The target is a type II secretory pathway component from the Stutzerimonas stutzeri subgroup.

Target sequence: MTAAVERQAPATLHLQAIFRGAQSARAVLNGQSLRVGDTLADARVLAINTNSVLIERDGQQQTLRLVAPIITPSQVRP

Starting nanobody, numbered sequentially along the chain: QVQLVESGGGLVQPGGSLRLSCAASGISIRDHIVGWYRQAPGKQRELVARSTREGVTDYADSVKGRFTISRDNDKSTVYLQMNSLKPEDTAVYYCNIRIFSDDGPNFRNSWGQGTQVTVSS

Folding the sequences together gives this model.
């Protein structure tokens, strides 16, 4: 049976790491190393900051944050 | 205390050229994303051109090849060279700086008051 539903949802982008070089930073999104100006899954990288990346997808801008700082369950204070 | 002042707008015939300037005070533009947006009456404000701090530029499809964004970081000034102007380019043009904080994911926008560009026969 051919699915009658949407073939796929847009891929969720995960910011996994940020590396800074002498002349530019790089960000790892979904396992891919990107520079400002690169595109992955229709998202264009506009800025790479210390702990975040600004992308633009479908005309809308979104800030991606490194996942680890706020989702460490063992660090949730009882 | 960030202030942006646009200038260079005016009335021009189709096919003409204008150069917009945006003088920024209270901030260095070197480390921020700068851009030009425009808003025609009854329409939403739209991106015209953007320059990242690395110098990567993006343009709206409707202006690509006709408009050029540039900046002079030493003068804290952003420019928009507009060539081959069309009546559809008539709008108020706004300068923008997008200011990021590396302490978090947030950013601030700073906007100028705008300069009118009118392209009319």
């Amino acid at each position: 049976m051919t699915a009658a539903v949407e073939r796929q949802a847009p891929a969720t982008l995960h910011l996994q790491a940020i590396f800074r070089g002498a002349q530019s930073a790089r960000a790892v999104l979904n396992g891919q190393s990107l520079r400002v100006g690169d595109t992955l899954a229709d998202a264009r990288v506009l800025a790479i900051n210390t702990n975040s990346v600004l992308i633009e997808r479908d005309g809308q801008q979104q800030t991606l944050r490194l996942v680890a700082p706020i989702i460490t369950p063992s660090q949730v204070r009882p | 205390q960030v202030q942006l002042v646009e200038s260079g707008g005016g009335l021009v015939q189709p096919g003409g050229s204008l150069r917009l300037s945006c003088a920024a005070s209270g901030i260095s533009i070197r480390d921020h994303i700068v851009g030009w947006y425009r808003q025609a009456p009854g329409k939403q404000r739209e991106l015209v051109a953007r320059s990242t701090r690395e110098g990567v530029t993006d343009y709206a499809d409707s202006v690509k090849g006709r408009f050029t964004i540039s900046r002079d970081n030493d003068k804290s000034t952003v420019y928009l060279q507009m060539n081959s102007l069309k009546p559809e380019d008539t709008a108020v043009y706004y300068c923008n700086i997008r200011i990021f904080s590396d302490d978090g994911p947030n950013f601030r926008n700073s906007w100028g008051q705008g300069t009118q560009v009118t392209v009319s026969s």

All structures and outcomes here are computed rather than measured, so real binding may differ.

## I33Y/R50N

The binder's Ile33 (CDR1) and Arg50 (CDR2) both rest on target Leu46, and Arg50 forms a salt bridge with target Glu56. Carrying I33Y/R50N, the binder is predicted to attach less firmly. No reliable pose emerges. Asparagine cannot keep the charge pairing and tyrosine may crowd Leu46, so either could be responsible.

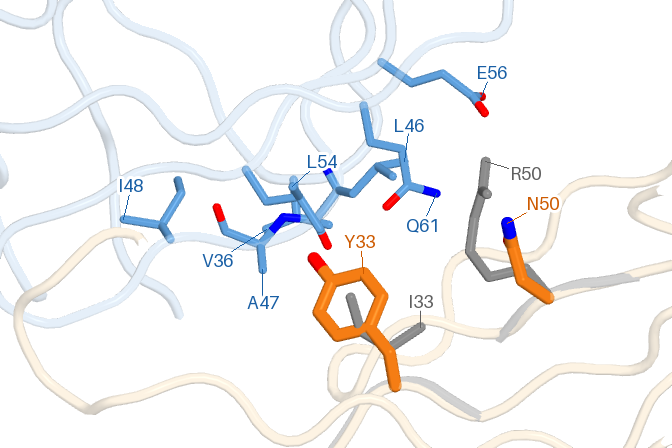
I33Y/R50N near target Leu46 and Glu56, with old side chains gray, new ones orange and target residues blue. The close-ups each come from a single predicted structure, whose polar contacts are dashed; the text goes by what most predictions agree on, which may be fewer bonds.

## E54H/D58A

In CDR2, Glu54 touches target Val36, while Asp58 pairs with target Arg44. For E54H/D58A, the model expects binding to fall. It cannot place the mutant with confidence. Alanine's inability to form the salt bridge is a plausible cause, though histidine may contribute.

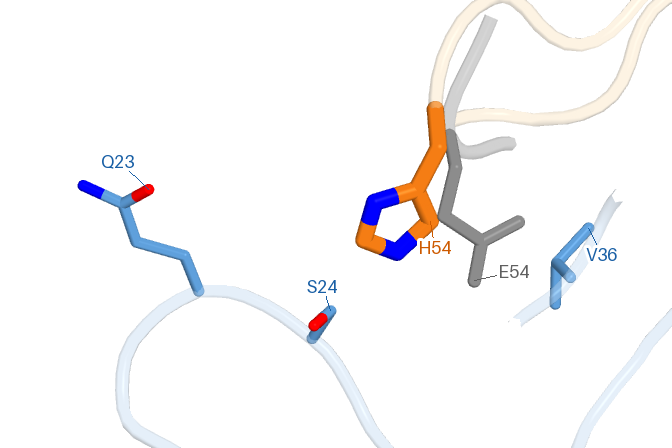
E54H with target Gln23, Ser24 and Val36.

## R53S/D58N

Arg53 in CDR2 hydrogen bonds to the target's Ile48 backbone and to its Asn49, and Asp58 again has Arg44 as its partner. Predicted binding is diminished by R53S/D58N. The docking becomes uncertain. Serine probably lacks arginine's reach, while asparagine keeps aspartate's shape but loses its charge.

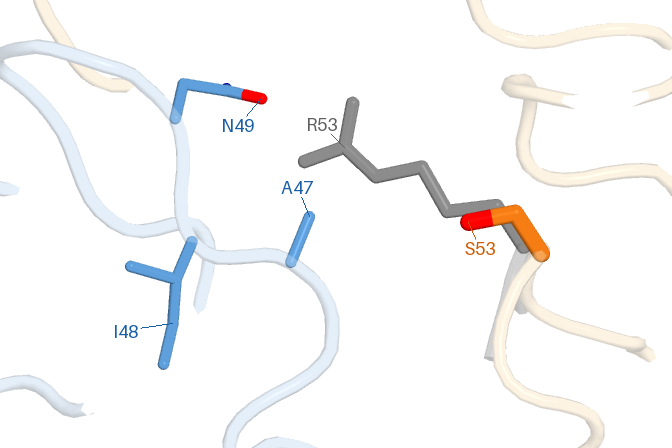
R53S with target Ala47, Ile48 and Asn49.

## G104D

Gly104, in CDR3, only grazes target Ser52. The predicted verdict on G104D is an improved binder, and it becomes the baseline. The aspartate makes no lasting target contact, but the binder's Phe100 gains packing against target Ser52 and Val53 and a backbone hydrogen bond to Asn49. Replacing a flexible glycine may steady the loop in a shape that fits better.

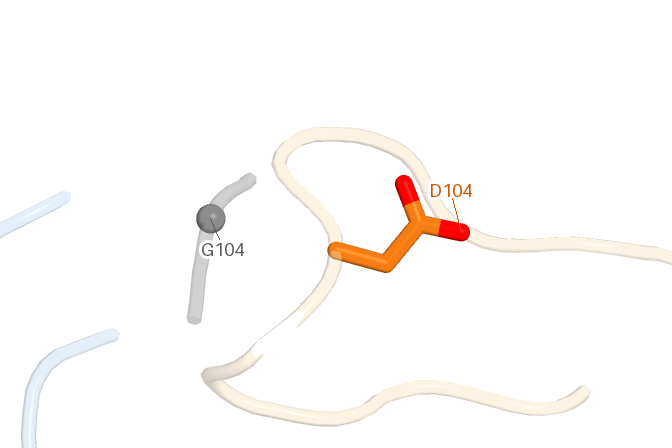
G104D, with no target residue close enough to be drawn.

## R53N/D102H

Arg53 bonds to target Ile48 and Asn49. Asp102, in CDR3, sits against the target's Asn49–Thr50 loop and hydrogen bonds to Thr50, Asn51 and Ser52. The model's call for R53N/D102H is that binding is sharply down. No dependable pose remains. Both mutations disturb polar contacts along one stretch of the target, and their effects cannot be separated.

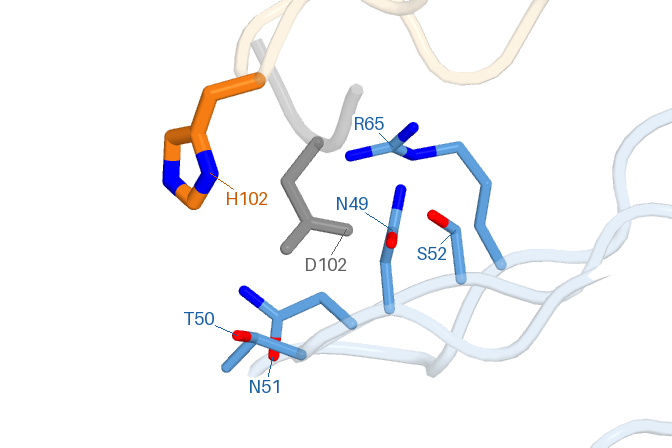
D102H with target Asn49, Thr50, Asn51 and Ser52.

## E54G/F107Y

Glu54 leans on target Val36, and Phe107 in CDR3 lies against target Leu54 and Gln61. After E54G/F107Y, predicted affinity is much lower. The model finds no convincing complex. Glycine removes a side chain and may loosen CDR2, while tyrosine's added hydroxyl might fit poorly.

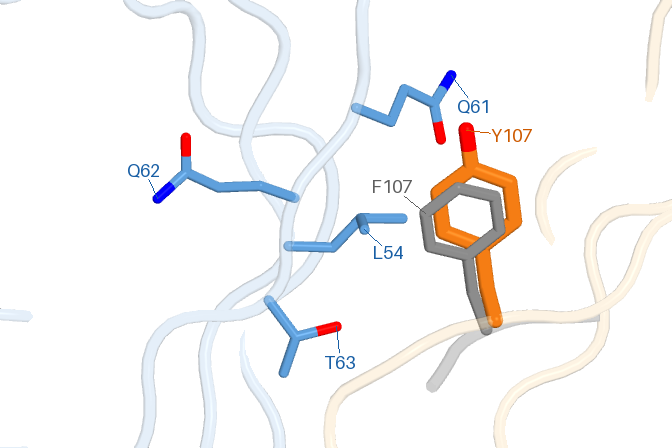
F107Y with target Leu54, Gln61, Gln62 and Thr63.

## R50T

This mutation changes only Arg50, which touches target Leu46 and pairs with Glu56. With R50T, the binder is expected to hold on far less firmly. Its position is no longer well defined. Short, neutral threonine probably replaces neither arginine's packing along the leucine nor its charged tip.

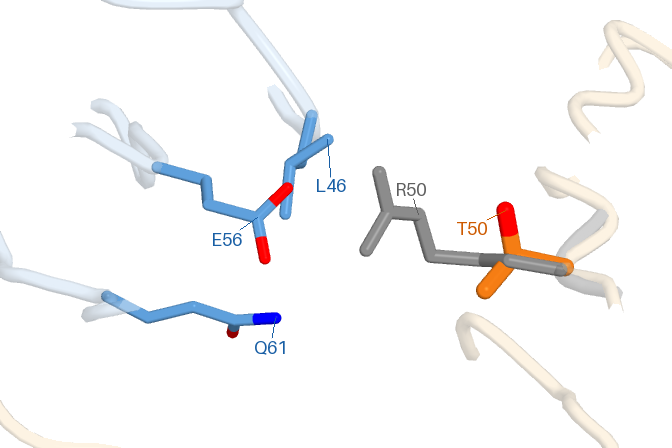
R50T with target Leu46, Glu56 and Gln61.

## D58W

Asp58 lies against target Arg44 and forms a salt bridge with it. For D58W, the model expects a drop in binding. It settles on no trustworthy pose. Tryptophan can stack on arginine, but this result, alongside the alanine and asparagine mutants, suggests that the negative charge matters here.

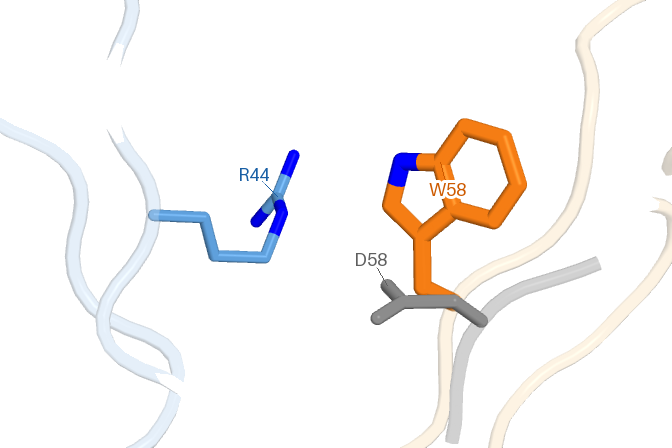
D58W with target Arg44.

## R98A/P105I

In CDR3, Arg98 contacts target Leu54 and Gln61, hydrogen bonding to the latter, while Pro105 brushes Thr63 and Arg65. Predicted binding is essentially unaffected by R98A/P105I, so the baseline stays.

Ala98 loses steady contact, but Ile105 rests on Arg65 and the binder's Asn109 bonds to Gln61. Phe100 gives up its contact with Ser52 and its bond to Asn49, and the binder's Val56 leaves target Gly37. Gains and losses may cancel.

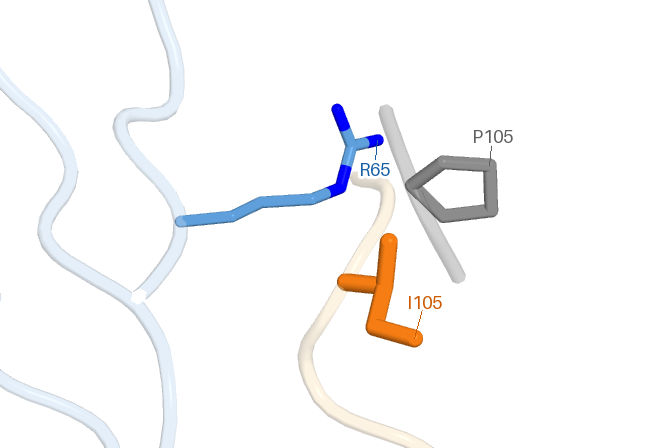
P105I with target Arg65.

## R53K/R98L

Arg53 supplies hydrogen bonds to target Ile48 and Asn49, and Arg98 covers Leu54 and bonds to Gln61. The model judges R53K/R98L a greatly improved binder, making it the new baseline.

Lys53 has no steady contact. Leu98 keeps the packing on Leu54 and Gln61, the binder's Asn109 takes over bonding to Gln61, and Phe107 reaches target Gln62. In CDR2, Thr52 leaves target Leu46 and Val56 leaves Gly37. A hydrophobic side chain plausibly suits Leu54 better than arginine does, though this pair cannot isolate that effect.

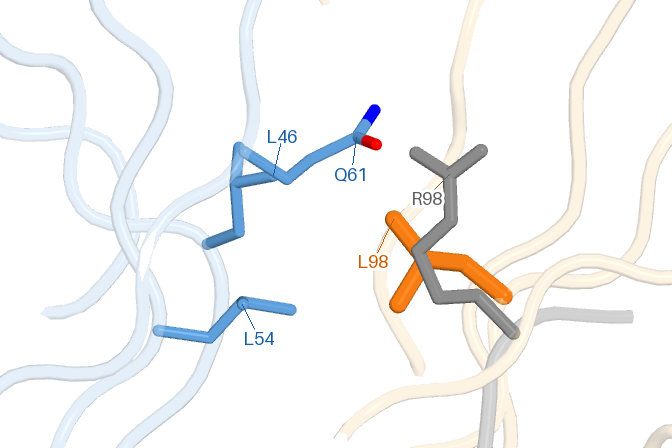
R98L with target Leu46, Leu54 and Gln61.

## R50W

In this baseline, Arg50 still spans target Leu46 and Glu56. The call for R50W is that predicted binding is steeply down. The model cannot dock it reliably. Tryptophan offers plenty of hydrophobic surface, but bulk apparently cannot substitute for a flexible side chain with a positive tip.

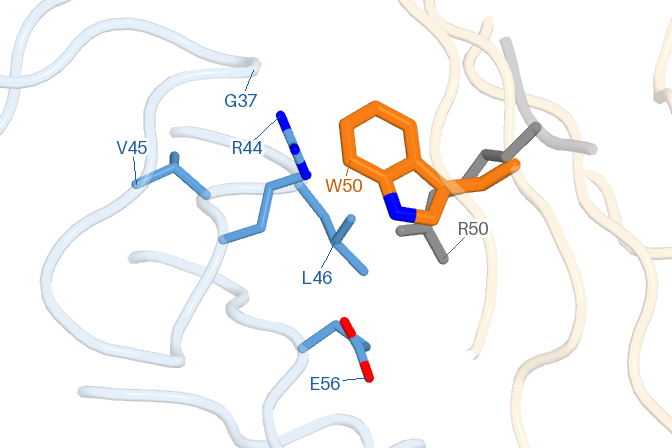
R50W with target Arg44, Leu46 and Glu56.

## R50D

This mutation reverses the charge of Arg50, the partner of target Glu56. After R50D, computed affinity is far lower. No clear binding pose survives. Aspartate may repel Glu56, although the neutral replacements suggest that losing arginine is damaging enough.

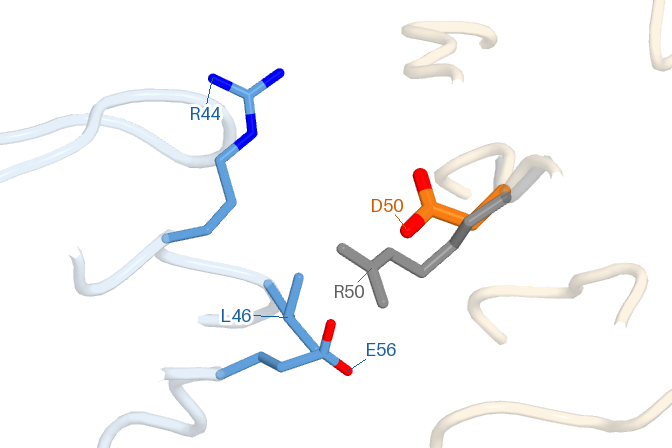
R50D with target Arg44, Leu46 and Glu56.

## R50Y/E54F

Two aromatic rings replace Arg50, beside target Leu46 and Glu56, and Glu54, beside Val36. Carrying R50Y/E54F, the binder is predicted to attach much less firmly. Its placement is uncertain. Losing Arg50 could account for this alone, so the mutant says little about phenylalanine at 54.

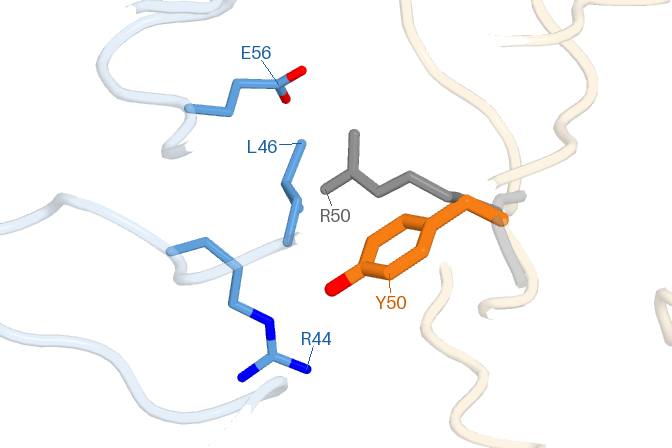
R50Y with target Arg44, Leu46 and Glu56.

## I33R/T57E

Ile33 sits on target Leu46, while Thr57 in CDR2 skims Arg44. For I33R/T57E, the model expects binding to fall a long way. It offers no credible pose. Arginine puts a charge into a hydrophobic contact, which could outweigh any attraction between the new glutamate and Arg44.

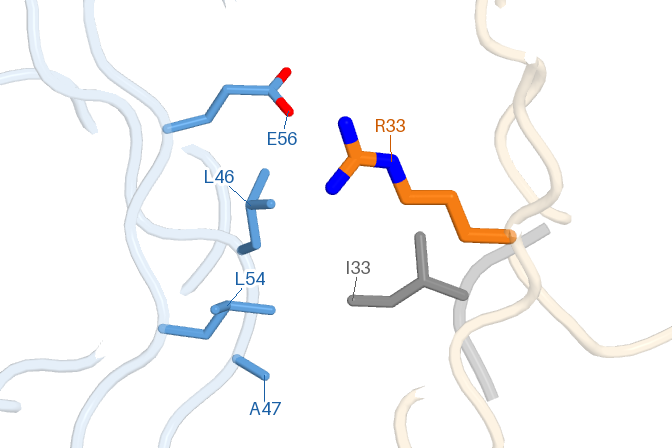
I33R with target Leu46, Ala47, Leu54 and Glu56.

## D102A/F107S

Asp102 contacts target Asn49 and hydrogen bonds to Thr50, while Phe107 covers Leu54, Gln61 and Gln62. Modelled binding is weakened by D102A/F107S. Ala102 only grazes its loop, and Ser107 keeps just Leu54. The smaller side chains shed both hydrogen bonds and packing, and either loss could matter.

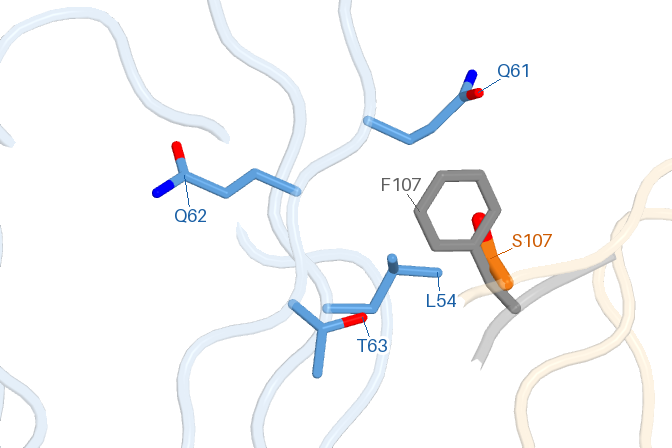
F107S with target Leu54, Gln61, Gln62 and Thr63.

## V56Y

Val56 in CDR2 touches target Val36. The predicted verdict on V56Y is an equivalent binder, and it is not kept. Tyrosine retains Val36, reaches Gly37 and Arg44, and hydrogen bonds to Arg44. The position evidently has room for a ring, but the contacts do not explain the lack of benefit.

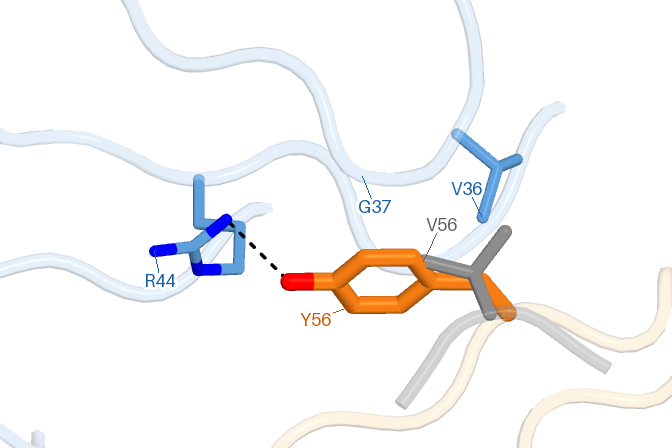
V56Y with target Val36, Gly37 and Arg44.

## K53R/S101T

Lys53 makes no lasting contact, and Ser101 in CDR3 just brushes target Asn49. For K53R/S101T, the model's call is that binding is up, and both mutations join the baseline.

Arg53 recovers its hydrogen bonds to the Ile48 backbone and Asn49, while Thr101 remains marginal. Arginine's branched tip can donate bonds over a wider span than lysine's, which likely helps, though threonine could also shape the loop. This suggests the earlier R53K/R98L gain came mainly from the leucine.

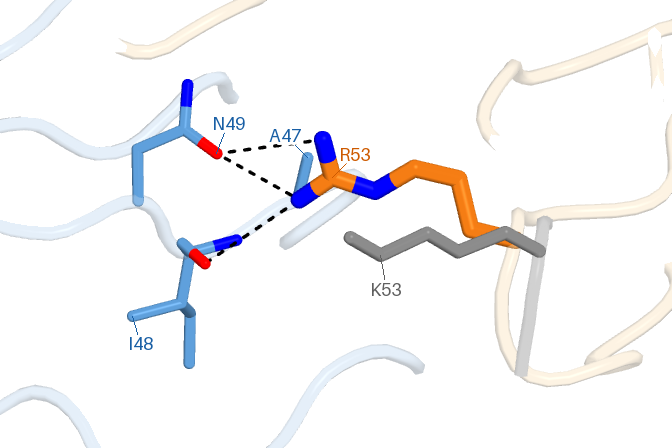
K53R with target Ala47, Ile48 and Asn49.

## T57K/F107H

Thr57 lies at the fringe of target Arg44, and Phe107 rests on Leu54 and Gln61. After T57K/F107H, predicted affinity is about the same, and the baseline stands. Lys57 stays peripheral. His107 keeps the packing, adds Gln62 and hydrogen bonds to target Thr63, so a more polar ring seems acceptable here.

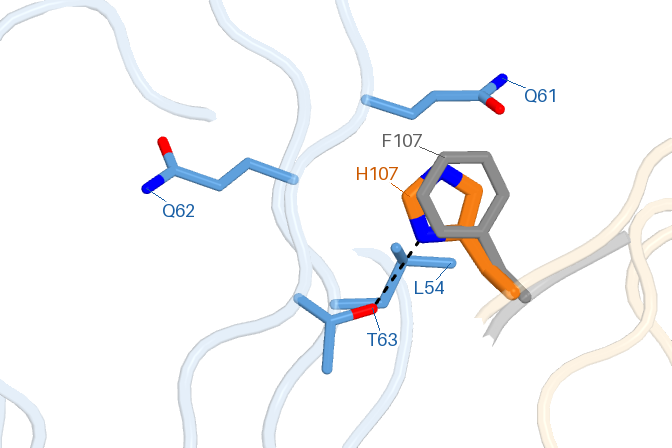
F107H with target Leu54, Gln61, Gln62 and Thr63.

## What the target wants

The best design is the starting nanobody with R98L/S101T/G104D, all in CDR3. It is predicted to bind far better than the start, although the model is only moderately sure of its interface.

Final sequence: QVQLVESGGGLVQPGGSLRLSCAASGISIRDHIVGWYRQAPGKQRELVARSTREGVTDYADSVKGRFTISRDNDKSTVYLQMNSLKPEDTAVYYCNILIFTDDDPNFRNSWGQGTQVTVSS

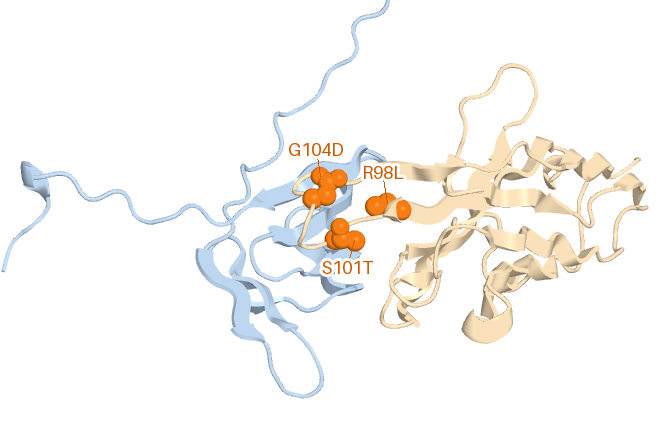
The final complex, with the target pale blue, the binder pale orange and side chains that differ from the start as orange spheres.

The predictions favor two salt bridges from CDR2: Arg50 to target Glu56, and Asp58 to target Arg44. Single mutations support both, with Arg50 especially sensitive. They also favor arginine at 53 for reaching target Ile48 and Asn49, though that evidence comes from paired mutations.

On the target's strands, the favored design places hydrophobic side chains: Ile33 on Leu46, Leu98 and a ring at 107 on Leu54 and Gln61, and Phe100, never itself mutated, across Ala47, Val53 and Leu54. Around these, Asp102 hydrogen bonds to target Thr50, Pro105's backbone and Asn106 bond to Arg65, and Asn109 bonds to Gln61. Aspartate is preferred over glycine at 104, apparently for its effect on the loop.

The predictions argue against replacing Arg50 or Asp58, and more tentatively against changing Ile33, Glu54 or Asp102, which were only altered in pairs. Position 56 tolerates a tyrosine, but its extra contacts bring no predicted gain.